# A nanobody against the cobalamin biosynthesis protein CbiX

An arginine projects from a helix of CbiX, with another right beside it and a largely hydrophobic stretch of strand nearby. This is the surface our nanobody faces on the target, a cobalamin biosynthesis protein from an unclassified Acidiferrobacter (the sequence may be just one domain). All structures and binding outcomes here come from a prediction model, and none has been measured experimentally.

Target: MSPDARRARRVPRGIVTGGEGHLLVAHGSSDTRWRAPFEELARRLACRHPACPVVLSYLERAAPDVPRALSDLYHRGCRQIRVSPLFLSHGRHLQHDLPDLLADARRRHPDLIIVCAPALGERQDFLAALLAVLA

Starting nanobody: QVQLVESGGGLVQPGGSLRLSCAASGFTISKAQMNWYRQVPGQGLEWVTSILPDGETKYADSVKGRFTVSRDNPKSTVSLQMNSLKPEDTGVYYCMAELPYYYTPPHWGQGTQVTVSS

Here is the predicted structure of the unmutated complex.
Amino acid sequence: MSPDARRARRVPRGIVTGGEGHLLVAHGSSDTRWRAPFEELARRLACRHPACPVVLSYLERAAPDVPRALSDLYHRGCRQIRVSPLFLSHGRHLQHDLPDLLADARRRHPDLIIVCAPALGERQDFLAALLAVLA
Amino acid sequence: QVQLVESGGGLVQPGGSLRLSCAASGFTISKAQMNWYRQVPGQGLEWVTSILPDGETKYADSVKGRFTVSRDNPKSTVSLQMNSLKPEDTGVYYCMAELPYYYTPPHWGQGTQVTVSS
């Protein structure tokens, strides 16, 4: 499906009252060295898009967890949040844990629109970039 | 293919009532969070009400006690009963579905116009 075909879908005019935010989701670890690359990515994304708050969150063993990070973005005024799972592959977290957490967040904040992106390893543009690095 | 089609909009006097309907196809409606949003021209979308998969309903403060959302799973429809309508309820009303699948965008209907005016 080409990017231009996506523009043909019917979407209401205008944007949701409130801001847009970006939530990054990583596995998590108590080891600060494990987290450092993700923290650097979050900093660089925030620099590129200063009007769009970026929060890095973890599924386990590090703060903030996903519910806390979603609540933070919501209370900062975001009413649409893009969720980017920083995972190479689809697994139990993406099939069950993350969807459950997002459903709970929708229940707590019914005026919040959450759009979850596919895992990085499922994106063709990511795979092309990875091939270029590994080649 | 997910489709949402709203109907039931119209012109009504203040204090009147309307019932909106959203016909859903291409998914199991009882597994989704179903939402109503509205938009006044030149303004952003405003959340109105939701019905969750478990049947719990939520309402914006501005419509509590006047609006009732309901779901008919066999007929794959969501309805919005709007009573005691006010001019500030005027706008285009959109049905929106949030599916529980790992990777899906929100799905929007085309909208139906509600005008509350003398």
């Amino acid at each position: 499906m080409s990017p231009d075909a996506r523009r043909a879908r019917r979407v209401p005019r205008g944007i949701v009252t409130g801001g847009e935010g970006h939530l990054l989701v990583a596995h998590g670890s108590s080891d600060t060295r494990w987290r450092a690359p993700f923290e650097e990515l979050a900093r660089r994304l925030a620099c590129r898009h200063p009007a769009c708050p970026v929060v890095l969150s973890y599924l386990e063993r590090a703060a903030p967890d996903v519910p806390r990070a979603l609540s933070d973005l919501y209370h900062r005024g975001c009413r649409q949040i893009r969720v980017s799972p920083l995972f190479l592959s689809h697994g139990r977290h993406l099939q069950h844990d993350l969807p459950d957490l997002l459903a709970d967040a929708r229940r707590r904040h019914p005026d919040l629109i959450i759009v979850c992106a596919p895992a990085l390893g499922e994106r063709q543009d990511f795979l092309a970039a990875l091939l270029a690095v590994l080649a | 293919q997910v489709q949402l089609v709203e109907s039931g909009g119209g012109l009504v006097q203040p204090g009147g009532s309307l019932r909106l309907s959203c016909a859903a196809s291409g998914f199991t409606i009882s597994k989704a969070q179903m939402n109503w949003y509205r938009q006044v021209p030149g303004q952003g979308l405003e959340w109105v009400t939701s019905i969750l998969p478990d049947g719990e309903t939520k309402y914006a403060d501005s419509v509590k006690g006047r609006f009732t959302v309901s779901r008919d799973n066999p007929k794959s429809t969501v309805s919005l009963q709007m009573n005691s309508l006010k001019p500030e309820d005027t706008g285009v009303y959109y049905c929106m579905a949030e599916l529980p699948y790992y990777y899906t965008p929100p799905h929007w209907g085309q909208g139906t116009q509600v005008t509350v005016s003398s």

Numbering is sequential along each chain, without antibody conventions. At the start, the nanobody's framework covers the target's Ile113 and pairs backbones with its Ile15 and Thr17. CDR2 meets the target's Arg107, while CDR3 forms a salt bridge with Arg106 and reaches across to Pro118. Each step makes one change to the nanobody and is compared with the baseline, the best design so far.

## Leu52 to Asp

Leu52, in CDR2, rests against the target's Arg107. With Asp here, the nanobody is expected to be a much weaker binder, and the baseline stands. No reliable pose emerges. An acid near arginine sounds attractive, but a short carboxylate may be partly buried here without reaching the positive charge.

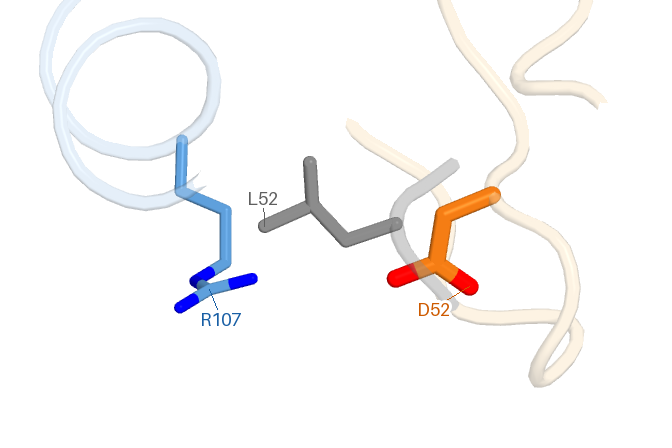
Leu52 to Asp beside Arg107, with the old side chain gray, the new one orange and target residues blue. Throughout, dashed lines are the polar contacts of just the one model drawn; a bond that most other predictions lack is treated as absent in the text.

## Met96 to Tyr

Met96, at the base of CDR3, packs against the target's Ile113. Tyr is predicted to destabilize the complex severely and is dropped. The model cannot place this variant with confidence, perhaps because a rigid ring does not fit where flexible methionine does.

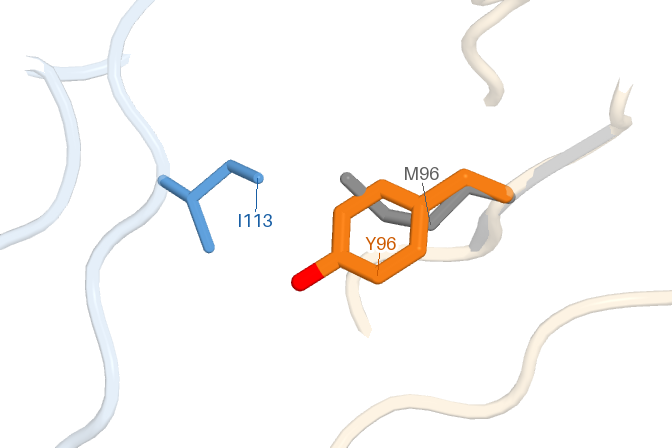
Met96 to Tyr near the target's Ile113, with the variant laid onto the earlier pose.

## Gln33 to Arg

Gln33, in CDR1, only grazes the target's Arg106, Arg107 and Pro110. The Arg variant is a poorer predicted binder, so Gln stays. Its pose is uncertain, and I can only suggest that the broad guanidinium group is awkward to accommodate here.

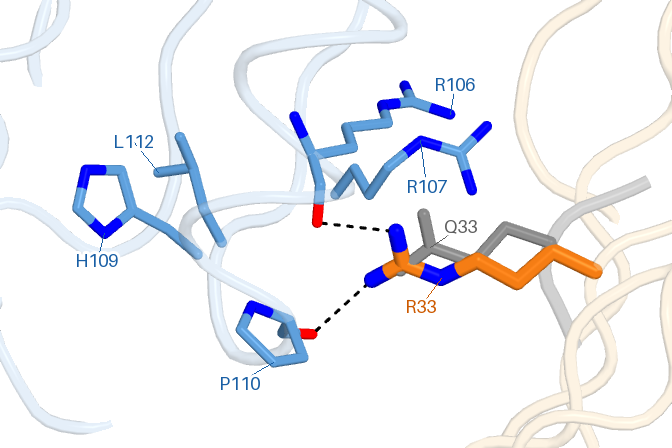
Gln33 to Arg, with the target's Arg106, Arg107, His109, Pro110 and Leu112.

## Gln33 to Lys

The same glutamine, still at the fringe of Arg106, Arg107 and Pro110, now becomes Lys. This is expected to be a stronger binder and becomes the baseline. Lys33 packs on the target's Arg106 and Pro110 and hydrogen bonds to the Pro110 backbone. The nanobody's Asp54 and Glu56 also gain salt bridges to Arg107. Since Lys and Arg share a charge, shape probably separates them: the slimmer amine can reach a backbone carbonyl in a confined space.

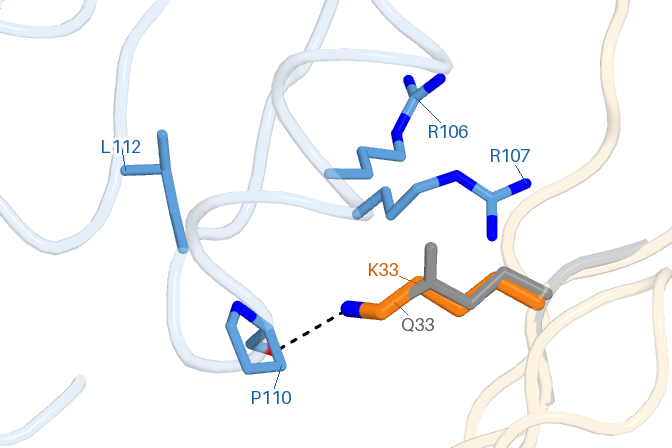
Gln33 to Lys, with the target's Arg106, Arg107, Pro110 and Leu112.

## Asn35 to Lys

Asn35, at the end of CDR1, makes only glancing contact with the target's Pro110. Lys is predicted to be strongly deleterious and is not kept. There is no dependable pose to inspect, but a long, charged side chain may find little room here.

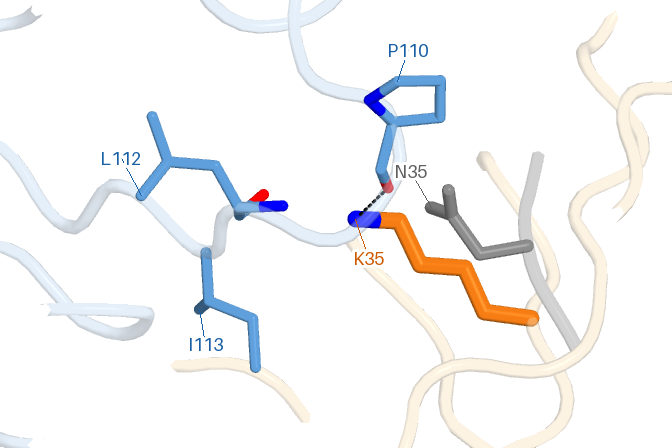
Asn35 to Lys, with the target's Pro110, Leu112 and Ile113.

## Tyr102 to Thr

In CDR3, Tyr102 lies against the target's His90, Leu94, Pro99 and Pro118 and hydrogen bonds to Glu122. Thr is predicted to be about neutral, leaving the baseline in place. It holds no lasting contact, but the pose shifts. The nanobody's Tyr101 now packs on Pro99 and hydrogen bonds to Asp100, and its Lys58 bonds to the Arg107 backbone. These gains may offset the lost ring.

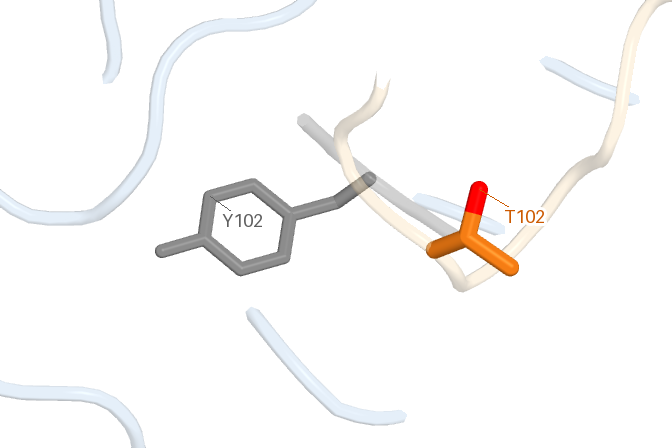
Tyr102 to Thr, with the old binder laid onto the new pose and no target residue near enough to draw.

## Tyr102 to Phe

Phe removes just the hydroxyl from Tyr102, the group bonded to the target's Glu122. Predicted binding is essentially unchanged, and Tyr stays. The ring still packs on the target's His90 and Pro99, so the hydrogen bond appears dispensable.

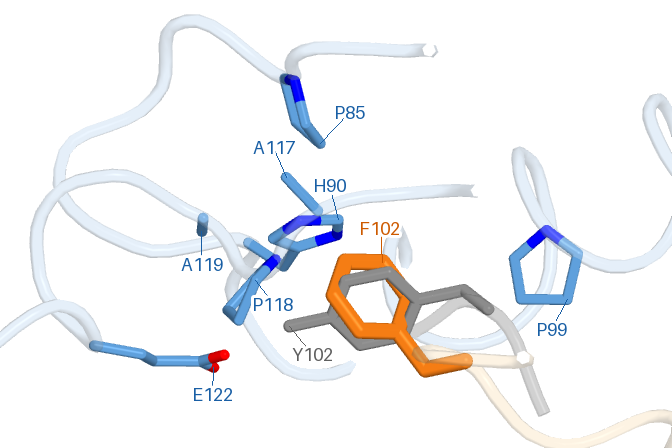
Tyr102 to Phe amid target residues including His90, Pro99, Pro118 and Glu122.

## Asn35 to Pro

Asn35, brushing the target's Pro110, is next replaced by proline. The result is a poorer predicted binder and is set aside. Pro35 has no persistent target contact. The nanobody's Lys33 gains hydrogen bonds to the backbones of Arg106, His109 and Leu112, but Asp54 and Glu56 lose their salt bridges to Arg107. Proline may distort the strand that positions these neighbors.

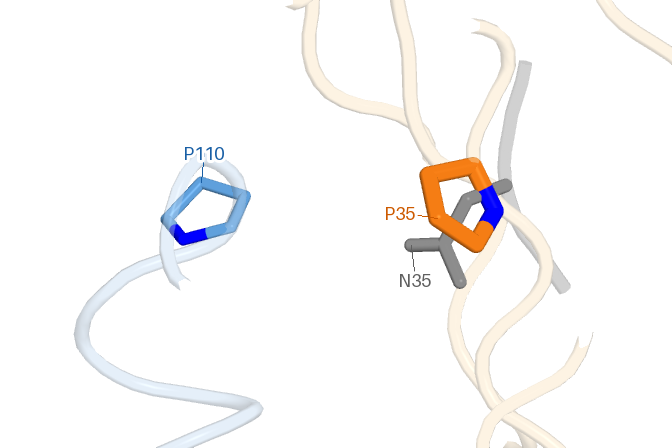
Asn35 to Pro beside the target's Pro110.

## Asn35 to His

Histidine puts a ring where Asn35 lightly meets the target's Pro110. A far weaker binder is expected, and Asn remains. No convincing pose is found. Taken with Lys and Pro, this suggests a position that needs both a compact side chain and an ordinary backbone.

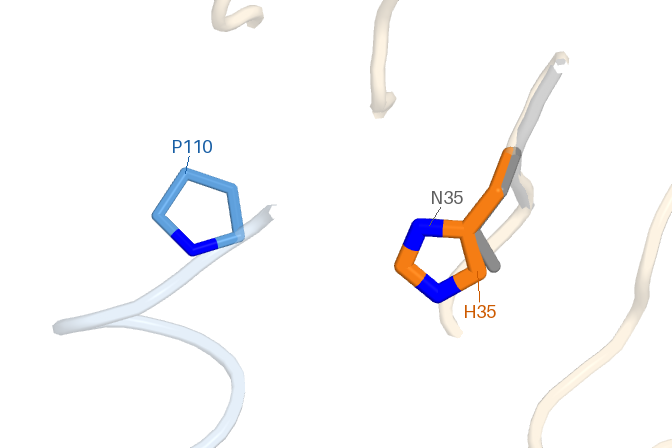
Asn35 to His near the target's Pro110, with the variant laid onto the earlier pose.

## Leu52 to Pro

Leu52, which packs on the target's Arg107, now becomes Pro. The change is predicted to be roughly neutral and is not carried forward. Pro52 keeps no regular contact, and the nanobody loses its Glu56 salt bridge and the Tyr102 bond to Glu122. In exchange, its Ser50 bonds to the Pro110 backbone and Tyr102 packs on Cys116. Leucine's packing thus seems replaceable, which points to the charge as the likelier problem with Asp.

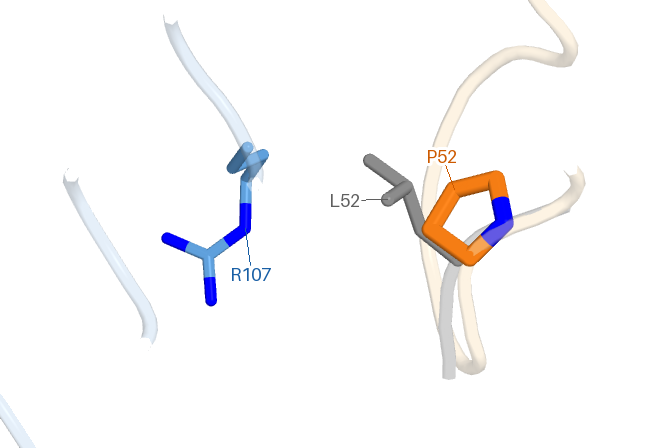
Leu52 to Pro beside the target's Arg107.

## Pro100 to Glu

The nanobody's Pro100, in CDR3, just skims the target's Pro99. Glu makes little difference to predicted binding, so the baseline holds. It only brushes the target's Pro99 and Ala103, and Tyr102 loses its bond to Glu122. The new acid finds no salt bridge, which may be why it adds nothing.

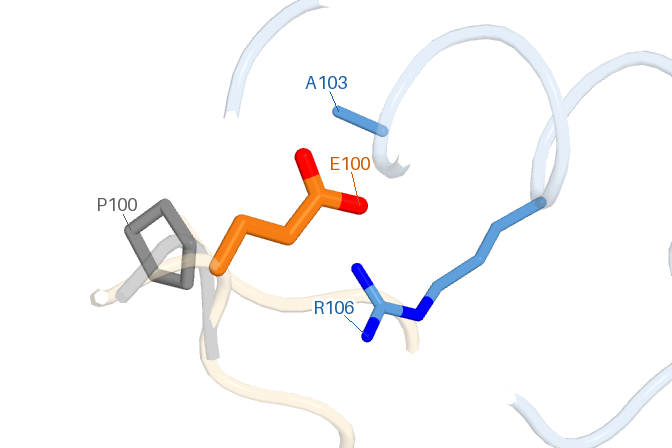
Pro100 to Glu, with the target's Ala103 and Arg106.

## Pro100 to Asn

Asn is tried in place of the same proline at the edge of the target's Pro99. It is predicted to destabilize the complex and is discarded. Asn100 grazes Arg106, while the nanobody's Tyr101 settles against the target's Leu102, Ala103 and Arg106. The bond to Glu122 goes, but it also did with Glu, so the contacts do not explain the difference.

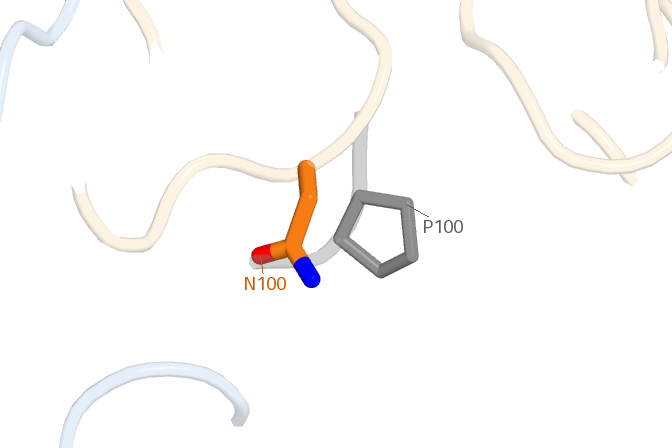
Pro100 to Asn, with no target residue near enough to draw.

## Tyr101 to Gly

Tyr101, in CDR3, has no consistent contact with the target. Replacing it with Gly is predicted to be beneficial, and the change joins Lys33 in the baseline. Gly101 scarcely reaches the target's Pro99, so new contacts cannot account for the gain. Shedding an idle ring, or freeing the backbone, may help the loop settle.

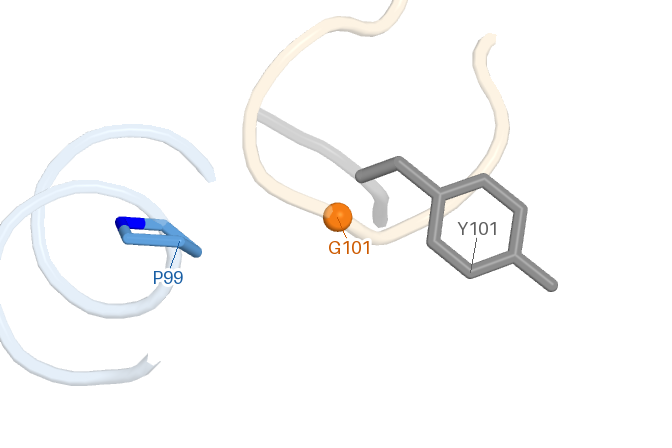
Tyr101 to Gly near the target's Pro99.

## Pro106 to Val

The nanobody's Pro106, late in CDR3, sits on the target's Val115. The Val variant is a much poorer predicted binder and is rejected. It still packs on Val115, so the contacts offer no explanation. Proline's constrained backbone may be what holds the loop in shape.

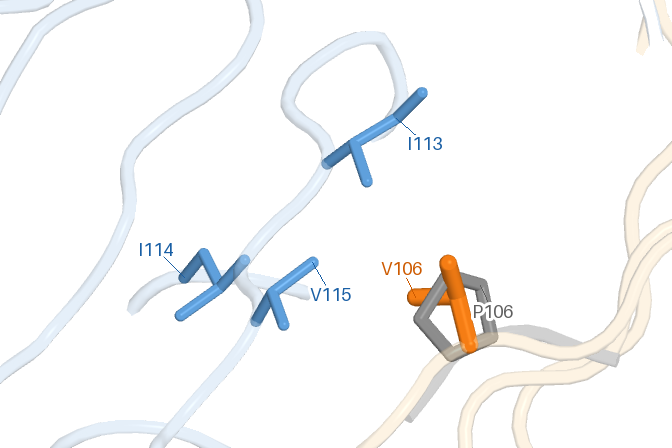
Pro106 to Val against the target's Ile113, Ile114 and Val115.

## Tyr103 to Gly

Tyr103, in CDR3, covers the target's Cys116, Ala117 and Pro118. Gly is predicted to stabilize the complex and enters the baseline. Gly103 makes a backbone-to-backbone hydrogen bond with Cys116, and the neighboring Tyr102 gains packing on Ala117 and a bond to the target's Leu94 backbone. The nanobody gives up packing by Tyr94 on Pro12 and by Glu98 on Arg106. Removing the ring probably lets the loop approach the strand edge.

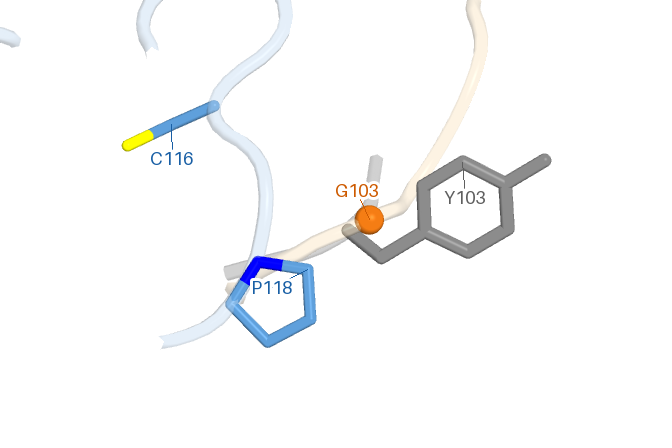
Tyr103 to Gly by the target's Cys116 and Pro118, with the old binder laid onto the new pose.

## Gly103 to Thr

Gly103, now paired with the backbone of the target's Cys116, becomes Thr. This is expected to be a weaker binder, so Gly stays. Thr103 merely grazes Cys116, and the backbone bond disappears. The nanobody's Tyr102 trades His90, Leu94 and Cys116 for the target's Leu102 and Ala103, while Glu98 regains packing on Arg106. Even a modest branched side chain seems to hold the loop off the strand.

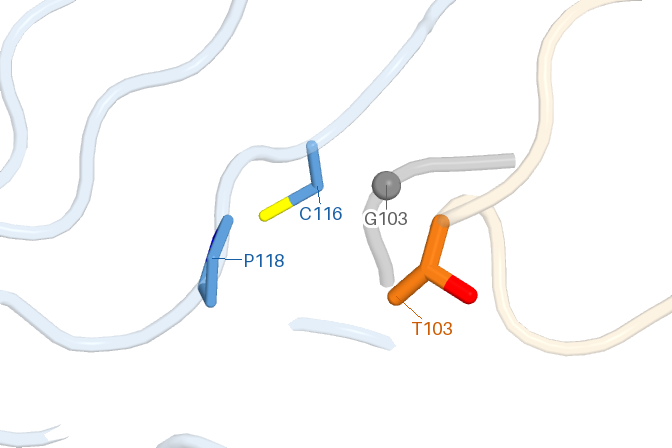
Gly103 to Thr, with the target's Cys116 and Pro118.

## Glu98 to Arg

Glu98, in CDR3, forms a salt bridge with the target's Arg106. Arg is predicted to be highly deleterious, and Glu is retained. The pose can no longer be trusted, but the likely cause is that an attractive ion pair becomes a repulsive one.

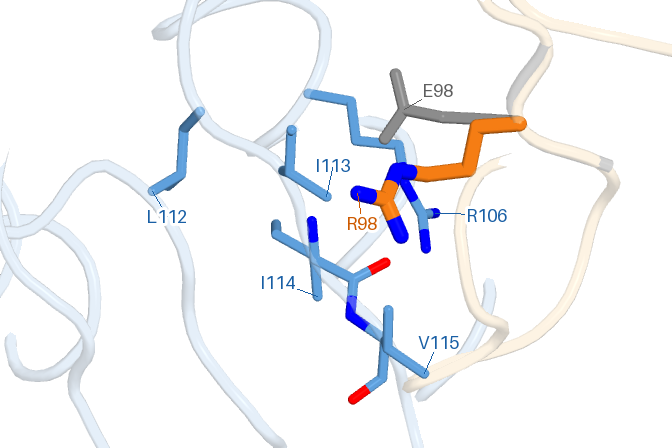
Glu98 to Arg near the target's Arg106, Leu112 and Ile113, with the variant laid onto the earlier pose.

## What the predictions favor

The best design carries Gln33 to Lys, Tyr101 to Gly and Tyr103 to Gly. It is expected to be a much stronger binder than the starting nanobody, and its interface is modelled with confidence.

Final nanobody: QVQLVESGGGLVQPGGSLRLSCAASGFTISKAKMNWYRQVPGQGLEWVTSILPDGETKYADSVKGRFTVSRDNPKSTVSLQMNSLKPEDTGVYYCMAELPGYGTPPHWGQGTQVTVSS

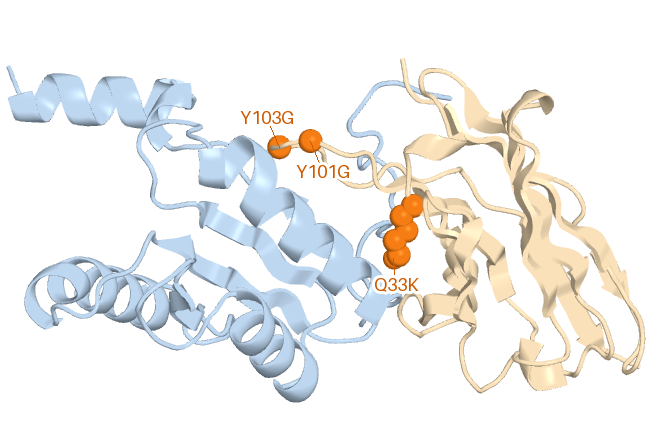
The final complex, with the target pale blue, the nanobody pale orange and the changed positions as orange spheres.

The predictions favor acids facing the target's arginines: Glu98 for Arg106, and Asp54 and Glu56 for Arg107. They also favor bonds to exposed target backbone, from Lys33 and Trp47 to Pro110, Lys58 to Arg107, Gly103 to Cys116, and Leu45 to Ile15 and Thr17. The target's Ile113 takes a hydrophobic cover of Tyr37, Met96, Pro106 and Trp108, though the framework contacts were never varied.

In CDR3, glycine is preferred at 101 and 103. Tyr102 packs widely, yet Phe and Thr were tolerated there before the glycines came in. The changes to avoid in the nanobody are Arg at 33 or 98, Lys, His or Pro at 35, Asp at 52, Tyr at 96, Asn at 100, Thr at 103 and Val at 106.